Biochemist: Which surface does this nanobody cover on its target, an I78 family peptidase inhibitor from Pseudomonas?

The target sequence is: MTNEEVLVVLNDLIGTAYAKSTKAQIGELTGRTRIVAPGEATTLDYDLGRIHIITGGNCLIEGFNFG

The starting nanobody is: QVQLVESGGALVQPGGSLRLSCAASGFTSSDYVVRWYRQAPGKEREWVAAISSGGSFTTYEDSVKGRFTISRDDARNTVYLQMNSLKPEDTAVYYCAARELIRTPGGIYLNPAKHWGQGTQVTVSS

The predicted pose of the binder on its target:
């Protein structure tokens, strides 16, 4: 699954609440294993396959990026 | 020109039901998130319900869970809020708001700019 295809799959999660299950849900939807929650520590490397979850106020999902 | 127009607000008795509509026009694509908000007199506007751009995910504020249902009909560019078991504390002006999705090669994000409707009054009183 390409990064572009991943963004299509994750599109419908944007604007929903972030929950403890969200990382597992993203892994199931995308097949990706490296998923970073908001505020979670990451390794210092740059990984184009790693998904970062972006949240706003009240823990709503505001977007996703790679790196 | 993006426009959101709410309708369906009325005076109803406690325990009654209403369906609000949020008609959207002027979007260049169907990729937008819609949320319902409400504002009671003398209070701050509060979030009520949200629906994702594809309609697969809905979320609700705790006080309305099990009573309100948000849905969308993309063929009509309209989002609905079905309100059942209405209580006097549901009395408010109800607003819909939309945010478009921004797509880039490196990610996807909600546009920080909101588009608001003008509001529709819901009054729950005996």

Structural biologist: It covers the N-terminal helix, the following loop and a stretch of strand near the C-terminus. All structures and binding outcomes here are computed, not measured. Numbering runs sequentially along each chain, without an antibody scheme. Each mutant is made from and compared with the reference, the best nanobody so far.

Biochemist: What does S52I+G106I do?

Structural biologist: In CDR2, S52 hydrogen-bonds to target D12, while G106 in CDR3 pairs with the backbone of target F66. The mutant is about level by the score, so the reference stays. The nanobody sits differently, with I52 against target E4 and V8 and I106 lacking a steady partner, so the tie says little about the original contacts.

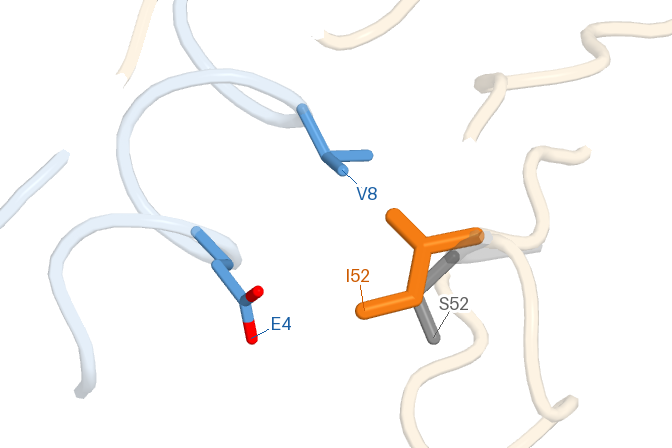
S52I is shown near target E4 and V8, with the old binder overlaid on the new pose, the old side chain gray, the new orange and target residues blue. Each close-up shows one of several predicted models, with close polar atoms joined by dashes; the text follows the consensus of the predictions, so the two can differ.

Biochemist: And F57L?

Structural biologist: F57 in CDR2 lies against target D12, L13 and T16. Leucine is predicted to destabilize the complex greatly, and no reliable binding mode emerges. It may lack the reach to cover the end of the helix.

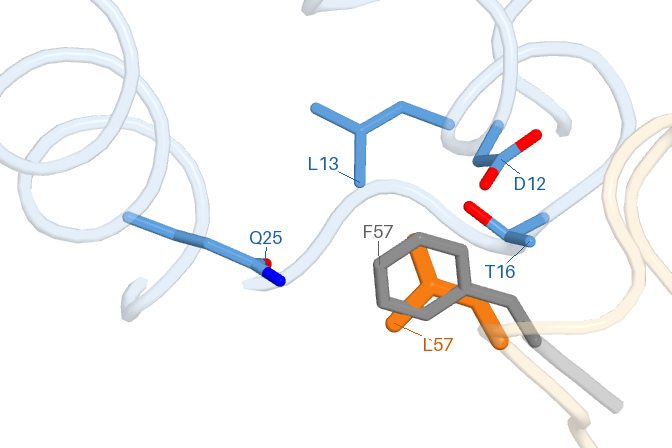
F57L is shown with target D12, L13, T16 and Q25.

Biochemist: What about R99Y?

Structural biologist: R99 in CDR3 forms a salt bridge with target E62. The modelled interface holds about even, and the mutation is not kept. Y99 has no steady partner, but binder W47 now meets target N58 and L60, and binder T59 meets target T16, perhaps offsetting the lost bridge.

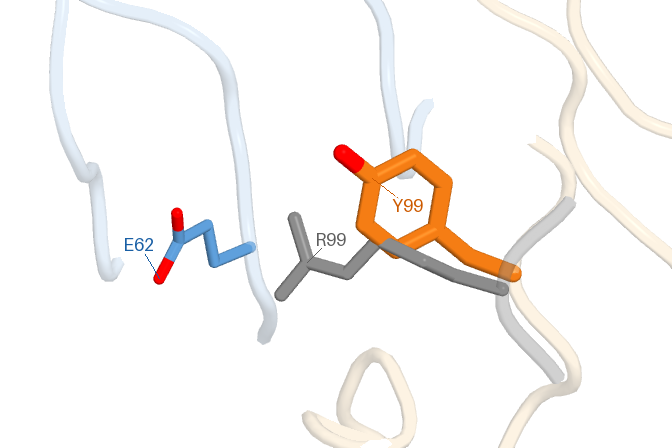
R99Y is shown with target E62.

Biochemist: How does I108Y+Y109H fare?

Structural biologist: In CDR3, I108 nestles among target L7, N11, I14 and F64 and bonds to the F64 backbone, while Y109 rests on target I54 and N65. This mutant is inferior by the score and cannot be placed with confidence. Tyrosine may crowd the groove between helix and strand, though either mutation could be responsible.

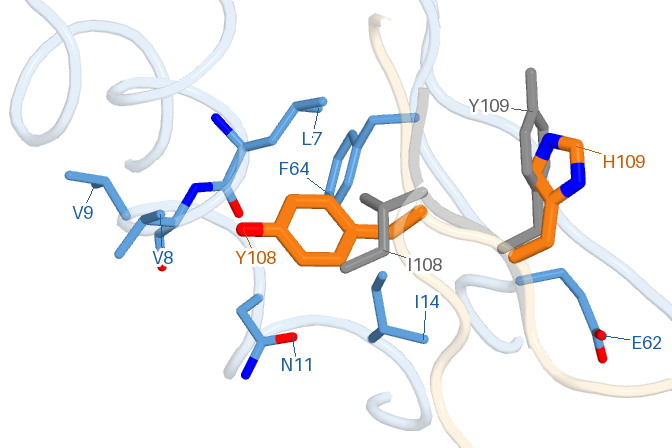
I108Y+Y109H is overlaid on the earlier pose, near target L7, N11, I14 and F64.

Biochemist: What happens with L101F+G106K+L110P?

Structural biologist: All lie in CDR3. L101 grazes target N11 and I14, G106 bonds to target F66, and L110 contacts target I14 and E62, pairing with the latter's backbone. The modelled interface deteriorates, leaving the placement uncertain. Proline has no amide hydrogen and could disrupt backbone pairing, but its effect is not isolated.

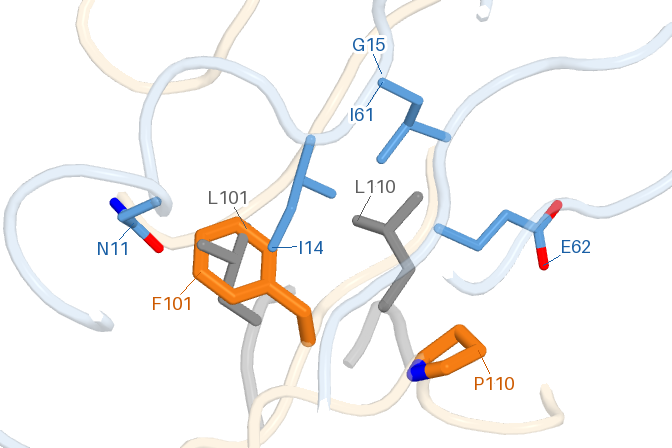
L110P and L101F are shown with target N11, I14 and E62.

Biochemist: And S52N+L101I+Y109R?

Structural biologist: S52 bonds to the side chain and backbone of target D12, L101 skims target N11 and I14, and Y109 leans on target I54 and N65. The combination is predicted to stabilize the complex and becomes the reference.

N52 keeps the bond to the target D12 backbone, I101 settles on target I14, and R109 retains target I54. Binder R103 gains packing against target L7, while binder V33 loses target G15, and the binder G54 and S56 backbones release target D12. Closer hydrophobic packing may outweigh those losses, but no single mutation can take the credit.

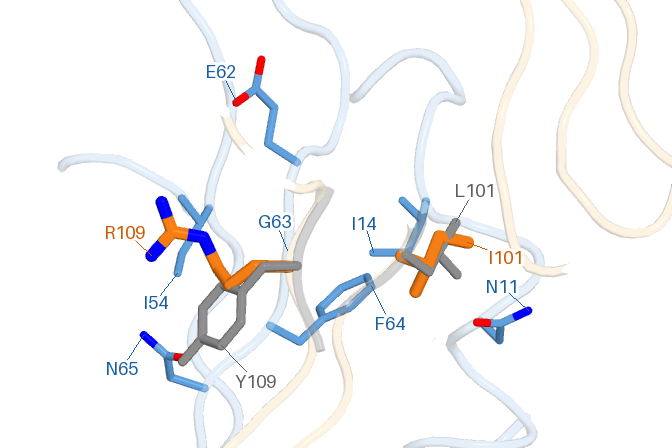
Y109R and L101I are shown with target N11, I14, I54 and N65.

Biochemist: What comes of R35N+G54Y+L110N?

Structural biologist: R35 in CDR1 brushes target G15 and L60, G54 in CDR2 brushes target D12, and L110 sits on target I14 and E62. The mutant is far inferior by the score, with no dependable pose. A polar asparagine may suit target I14 poorly, although the other mutations could contribute.

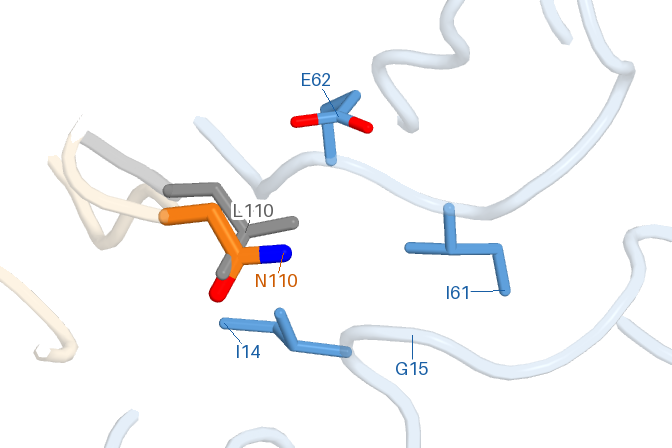
L110N is shown with target I14, G15, I61 and E62.

Biochemist: How about P105N+I108L?

Structural biologist: P105 in CDR3 only just reaches target L7 and F66, while I108 fills the groove. Predicted stability is essentially unchanged, so neither mutation is kept. N105 has no lasting contact, and binder R103 gains a salt bridge to target E4. L108 touches target L7, L10, N11 and I14 and keeps the backbone bond to target F64, suggesting that the groove accepts a similarly sized aliphatic group.

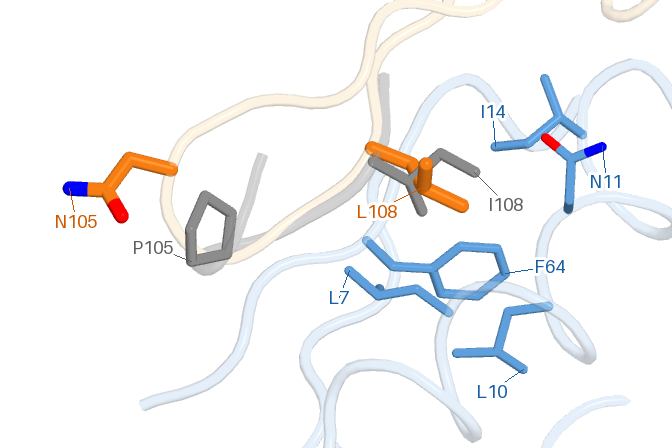
I108L and P105N are shown with target L7, L10, N11, I14 and F64.

Biochemist: And I101N+G107S+L110F?

Structural biologist: I101 and L110 both cover target I14, with L110 also bonding to target E62. G107 in CDR3 lightly touches target L7 and F64 through F66. The modelled interface deteriorates sharply, and no convincing arrangement remains. Added polarity and bulk around target I14 might be responsible, but so might the loss of glycine.

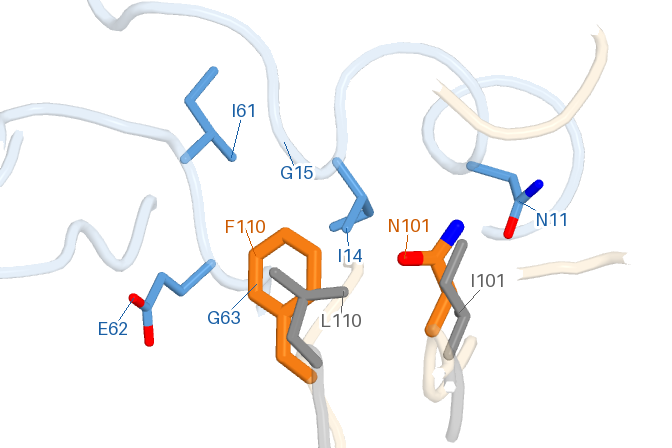
L110F and I101N are overlaid on the earlier pose, near target N11, I14 and E62.

Biochemist: What does S53Y do?

Structural biologist: S53 in CDR2 hydrogen-bonds to target N11. The mutation is predicted to destabilize the complex. Y53 lies against that asparagine and gains a backbone bond to target I14, while binder R103 leaves target L7. A small polar group seems to fit here better than a ring.

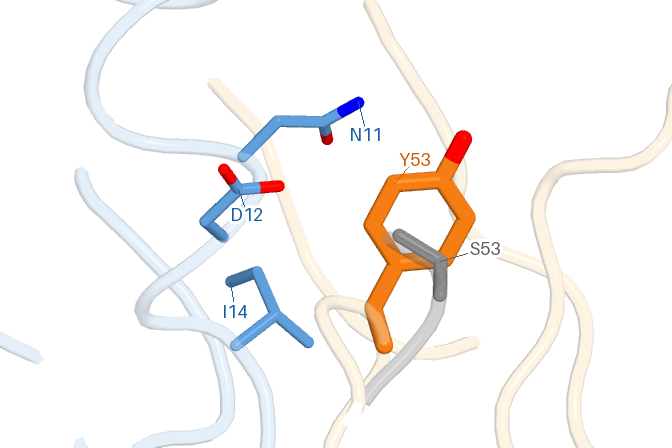
S53Y is shown with target N11, D12 and I14.

Biochemist: What about I108F?

Structural biologist: I108 occupies the groove lined by target L7, N11, I14 and F64. Phenylalanine is far inferior by the score and yields no trustworthy pose. Here the position changes alone, suggesting that hydrophobicity is insufficient and the ring is too bulky. That also fits the earlier mutant containing I108Y.

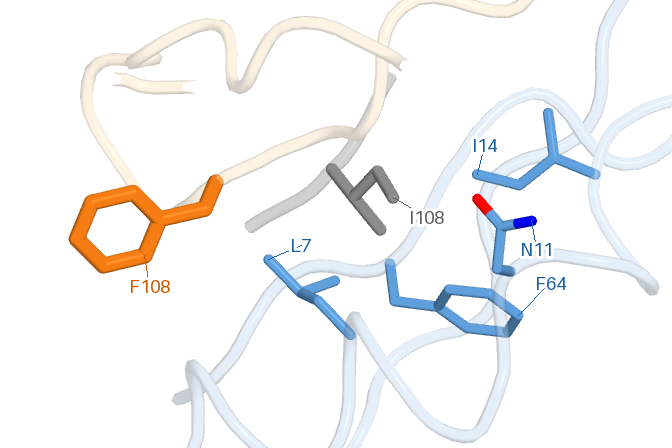
I108F is shown with target L7, N11, I14 and F64.

Biochemist: How does R35E+G106R+L110D compare?

Structural biologist: R35 grazes target G15 and L60, G106 pairs with target F66, and L110 engages target I14 and E62. The set is predicted to destabilize the complex severely, leaving its geometry unresolved. Aspartate could lose hydrophobic packing and repel target E62. However, every replacement of binder L110 so far comes with other mutations.

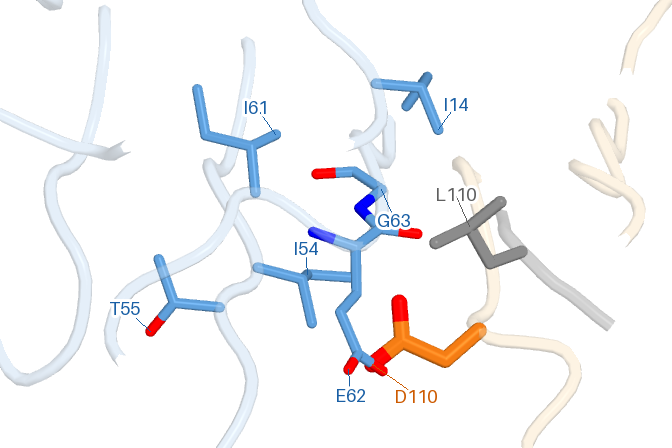
L110D is overlaid on the earlier pose, near target I14, I61 and E62.

Biochemist: And the reversion R109Y?

Structural biologist: R109 rests on target I54. The score is much the same, so arginine stays. Tyrosine reaches target I54 and N65, while binder R103 loses target L7. This suggests that the earlier gain owes more to S52N, L101I or both.

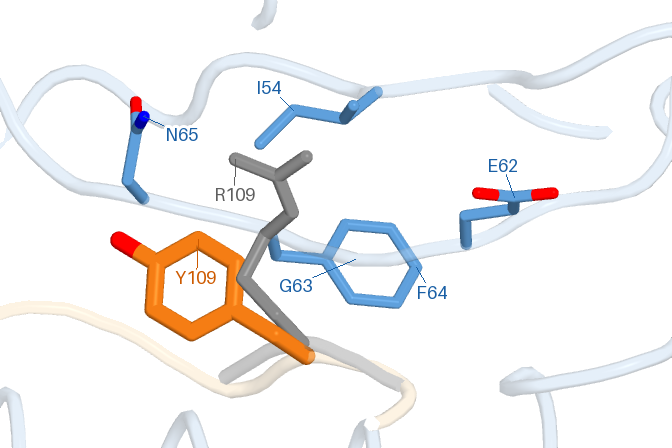
R109Y is shown with target I54 and E62 through N65.

Biochemist: What follows from R99E+P105W?

Structural biologist: R99 bridges to target E62, and P105 skims target L7 and F66. The modelled interface deteriorates. Neither new residue finds a steady partner, though binder V33 regains target G15. Since tyrosine is tolerated at binder position 99, charge repulsion seems likelier than the missing bridge alone, but tryptophan may also cost something.

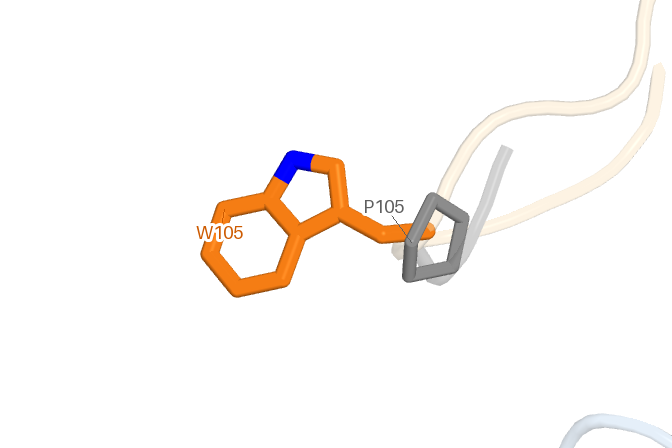
P105W is shown with no target residue close enough to draw.

Biochemist: And F57Y+I101L+I108V?

Structural biologist: F57 touches target T16, I101 touches target I14, and I108 sits in the groove. By the score, this mutant is inferior. The new residues keep those contacts, except that V108 misses target N11. Binder S56 gains a bond to target D12, while binder V33 and R103 lose target I14 and L7, respectively. Valine may underfill the groove, though the effects cannot be separated.

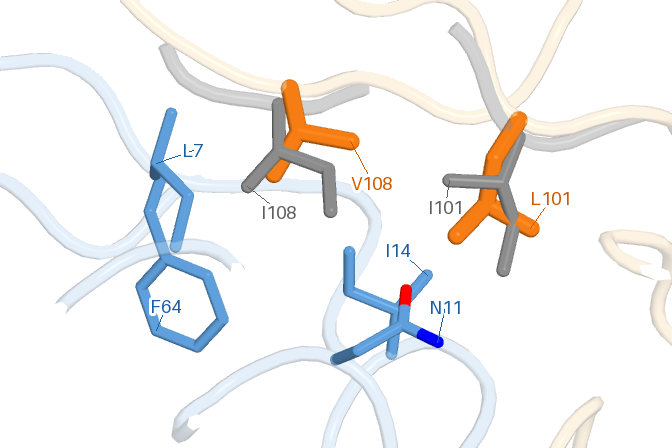
I108V and I101L are shown with target L7, N11, I14 and F64.

Biochemist: What does D31N do?

Structural biologist: D31 in CDR1 makes only glancing contact with target N11. The modelled interface improves, and this mutant becomes the reference. N31 now hydrogen-bonds to target N11, plausibly because an amide can donate as well as accept, and is less costly to shield from water than a carboxylate.

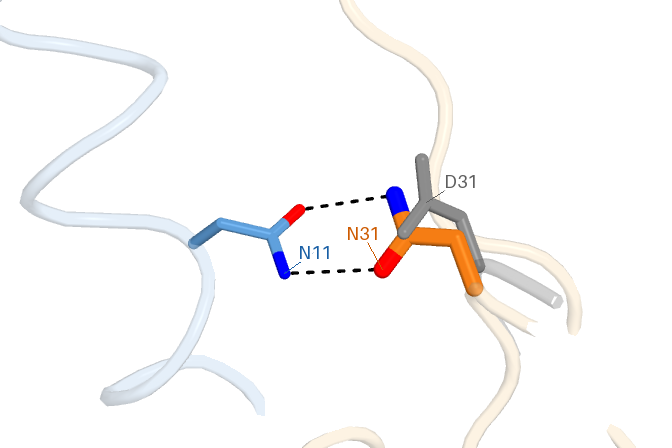
D31N is shown with target N11.

Biochemist: How about R103Y+R109Y?

Structural biologist: In this reference, R103 in CDR3 lies on target L7, and R109 brushes target E62 and G63. The pair roughly ties by the score and is not kept. Y103 covers target L7, V8 and N11, hydrogen-bonding to the last, while Y109 meets target I54. The added contacts do not explain the tie.

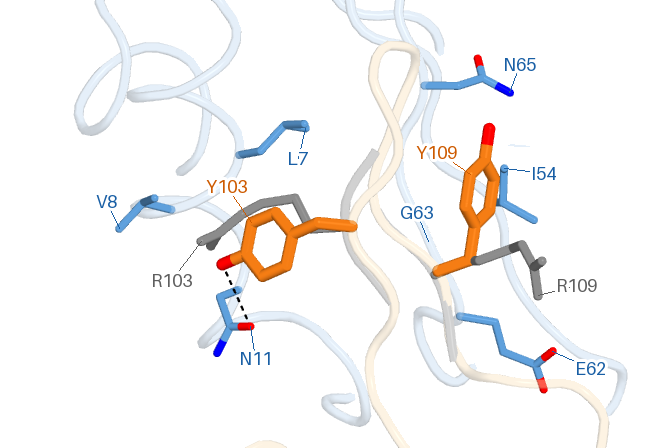
R103Y+R109Y is shown with target L7, V8, N11 and I54.

Biochemist: What does S53Y do in this background?

Structural biologist: S53 still bonds to target N11. Tyrosine is again inferior by the score. It now merely grazes target N11, D12 and I14, supporting the inference that serine's compact hydrogen bond is useful.

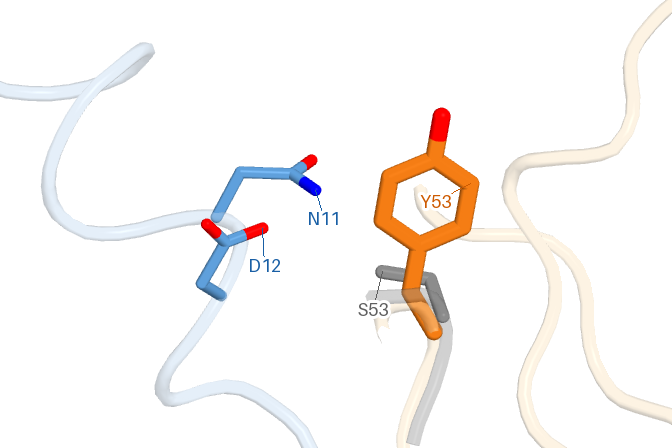
S53Y is shown with target N11 and D12.

Biochemist: And F57R+G107A?

Structural biologist: F57 now rests on target T16 and A17, and G107 skims target L7 and F64 through F66. Together, the mutations are predicted to stabilize the complex, and both are kept. R57 lies against target L13 and T16, while A107 stays in light contact. The binder G106 backbone switches its bond from target F66 to E4. Arginine may offer reach that leucine lacks, and alanine may restrain the loop, but neither is tested alone.

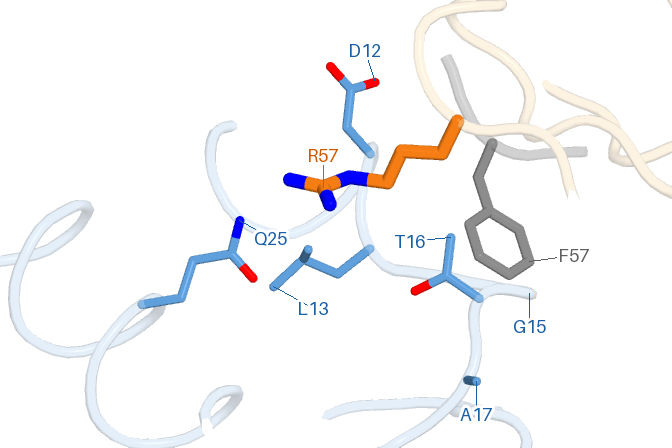
F57R is shown with target D12, L13, T16 and A17.

Biochemist: Which design is best overall?

Structural biologist: The one carrying D31N+S52N+F57R+L101I+G107A+Y109R. It is far superior to the start by the score, with a moderately confident predicted interface.

Its sequence is: QVQLVESGGALVQPGGSLRLSCAASGFTSSNYVVRWYRQAPGKEREWVAAINSGGSRTTYEDSVKGRFTISRDDARNTVYLQMNSLKPEDTAVYYCAAREIIRTPGAIRLNPAKHWGQGTQVTVSS

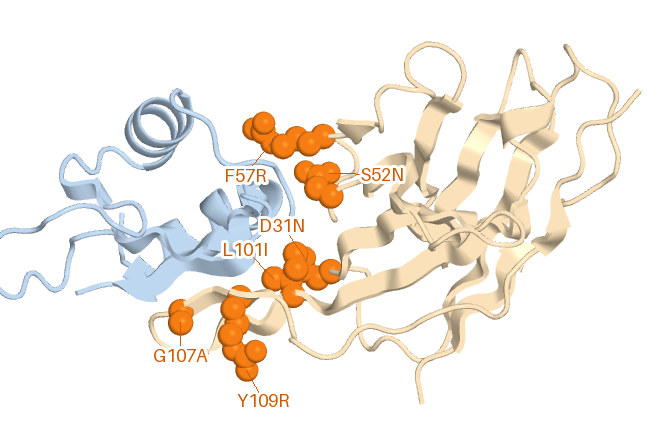
The final complex shows the target in pale blue and the binder in pale orange, with side chains changed from the start as orange spheres.

Biochemist: What does this target want from a binder?

Structural biologist: The predictions favor a CDR3 that pairs its backbone with target E62 and F64 and lays aliphatic side chains around target I14. On the binder, that means isoleucine or leucine at 108 and, on evidence from combined mutations, leucine at 110 and isoleucine at 101. They also favor compact polar residues along the helix, with binder N31 and S53 bonding to target N11 and binder N52 to target D12. Binder position 57 appears to need a long side chain reaching target L13 and T16, while binder positions 99 and 109 accept arginine or tyrosine.

In the binder, they argue against aromatic rings at 108, tyrosine at 53 and leucine at 57. Less directly, they discourage replacing binder L110 or placing an acidic residue opposite target E62.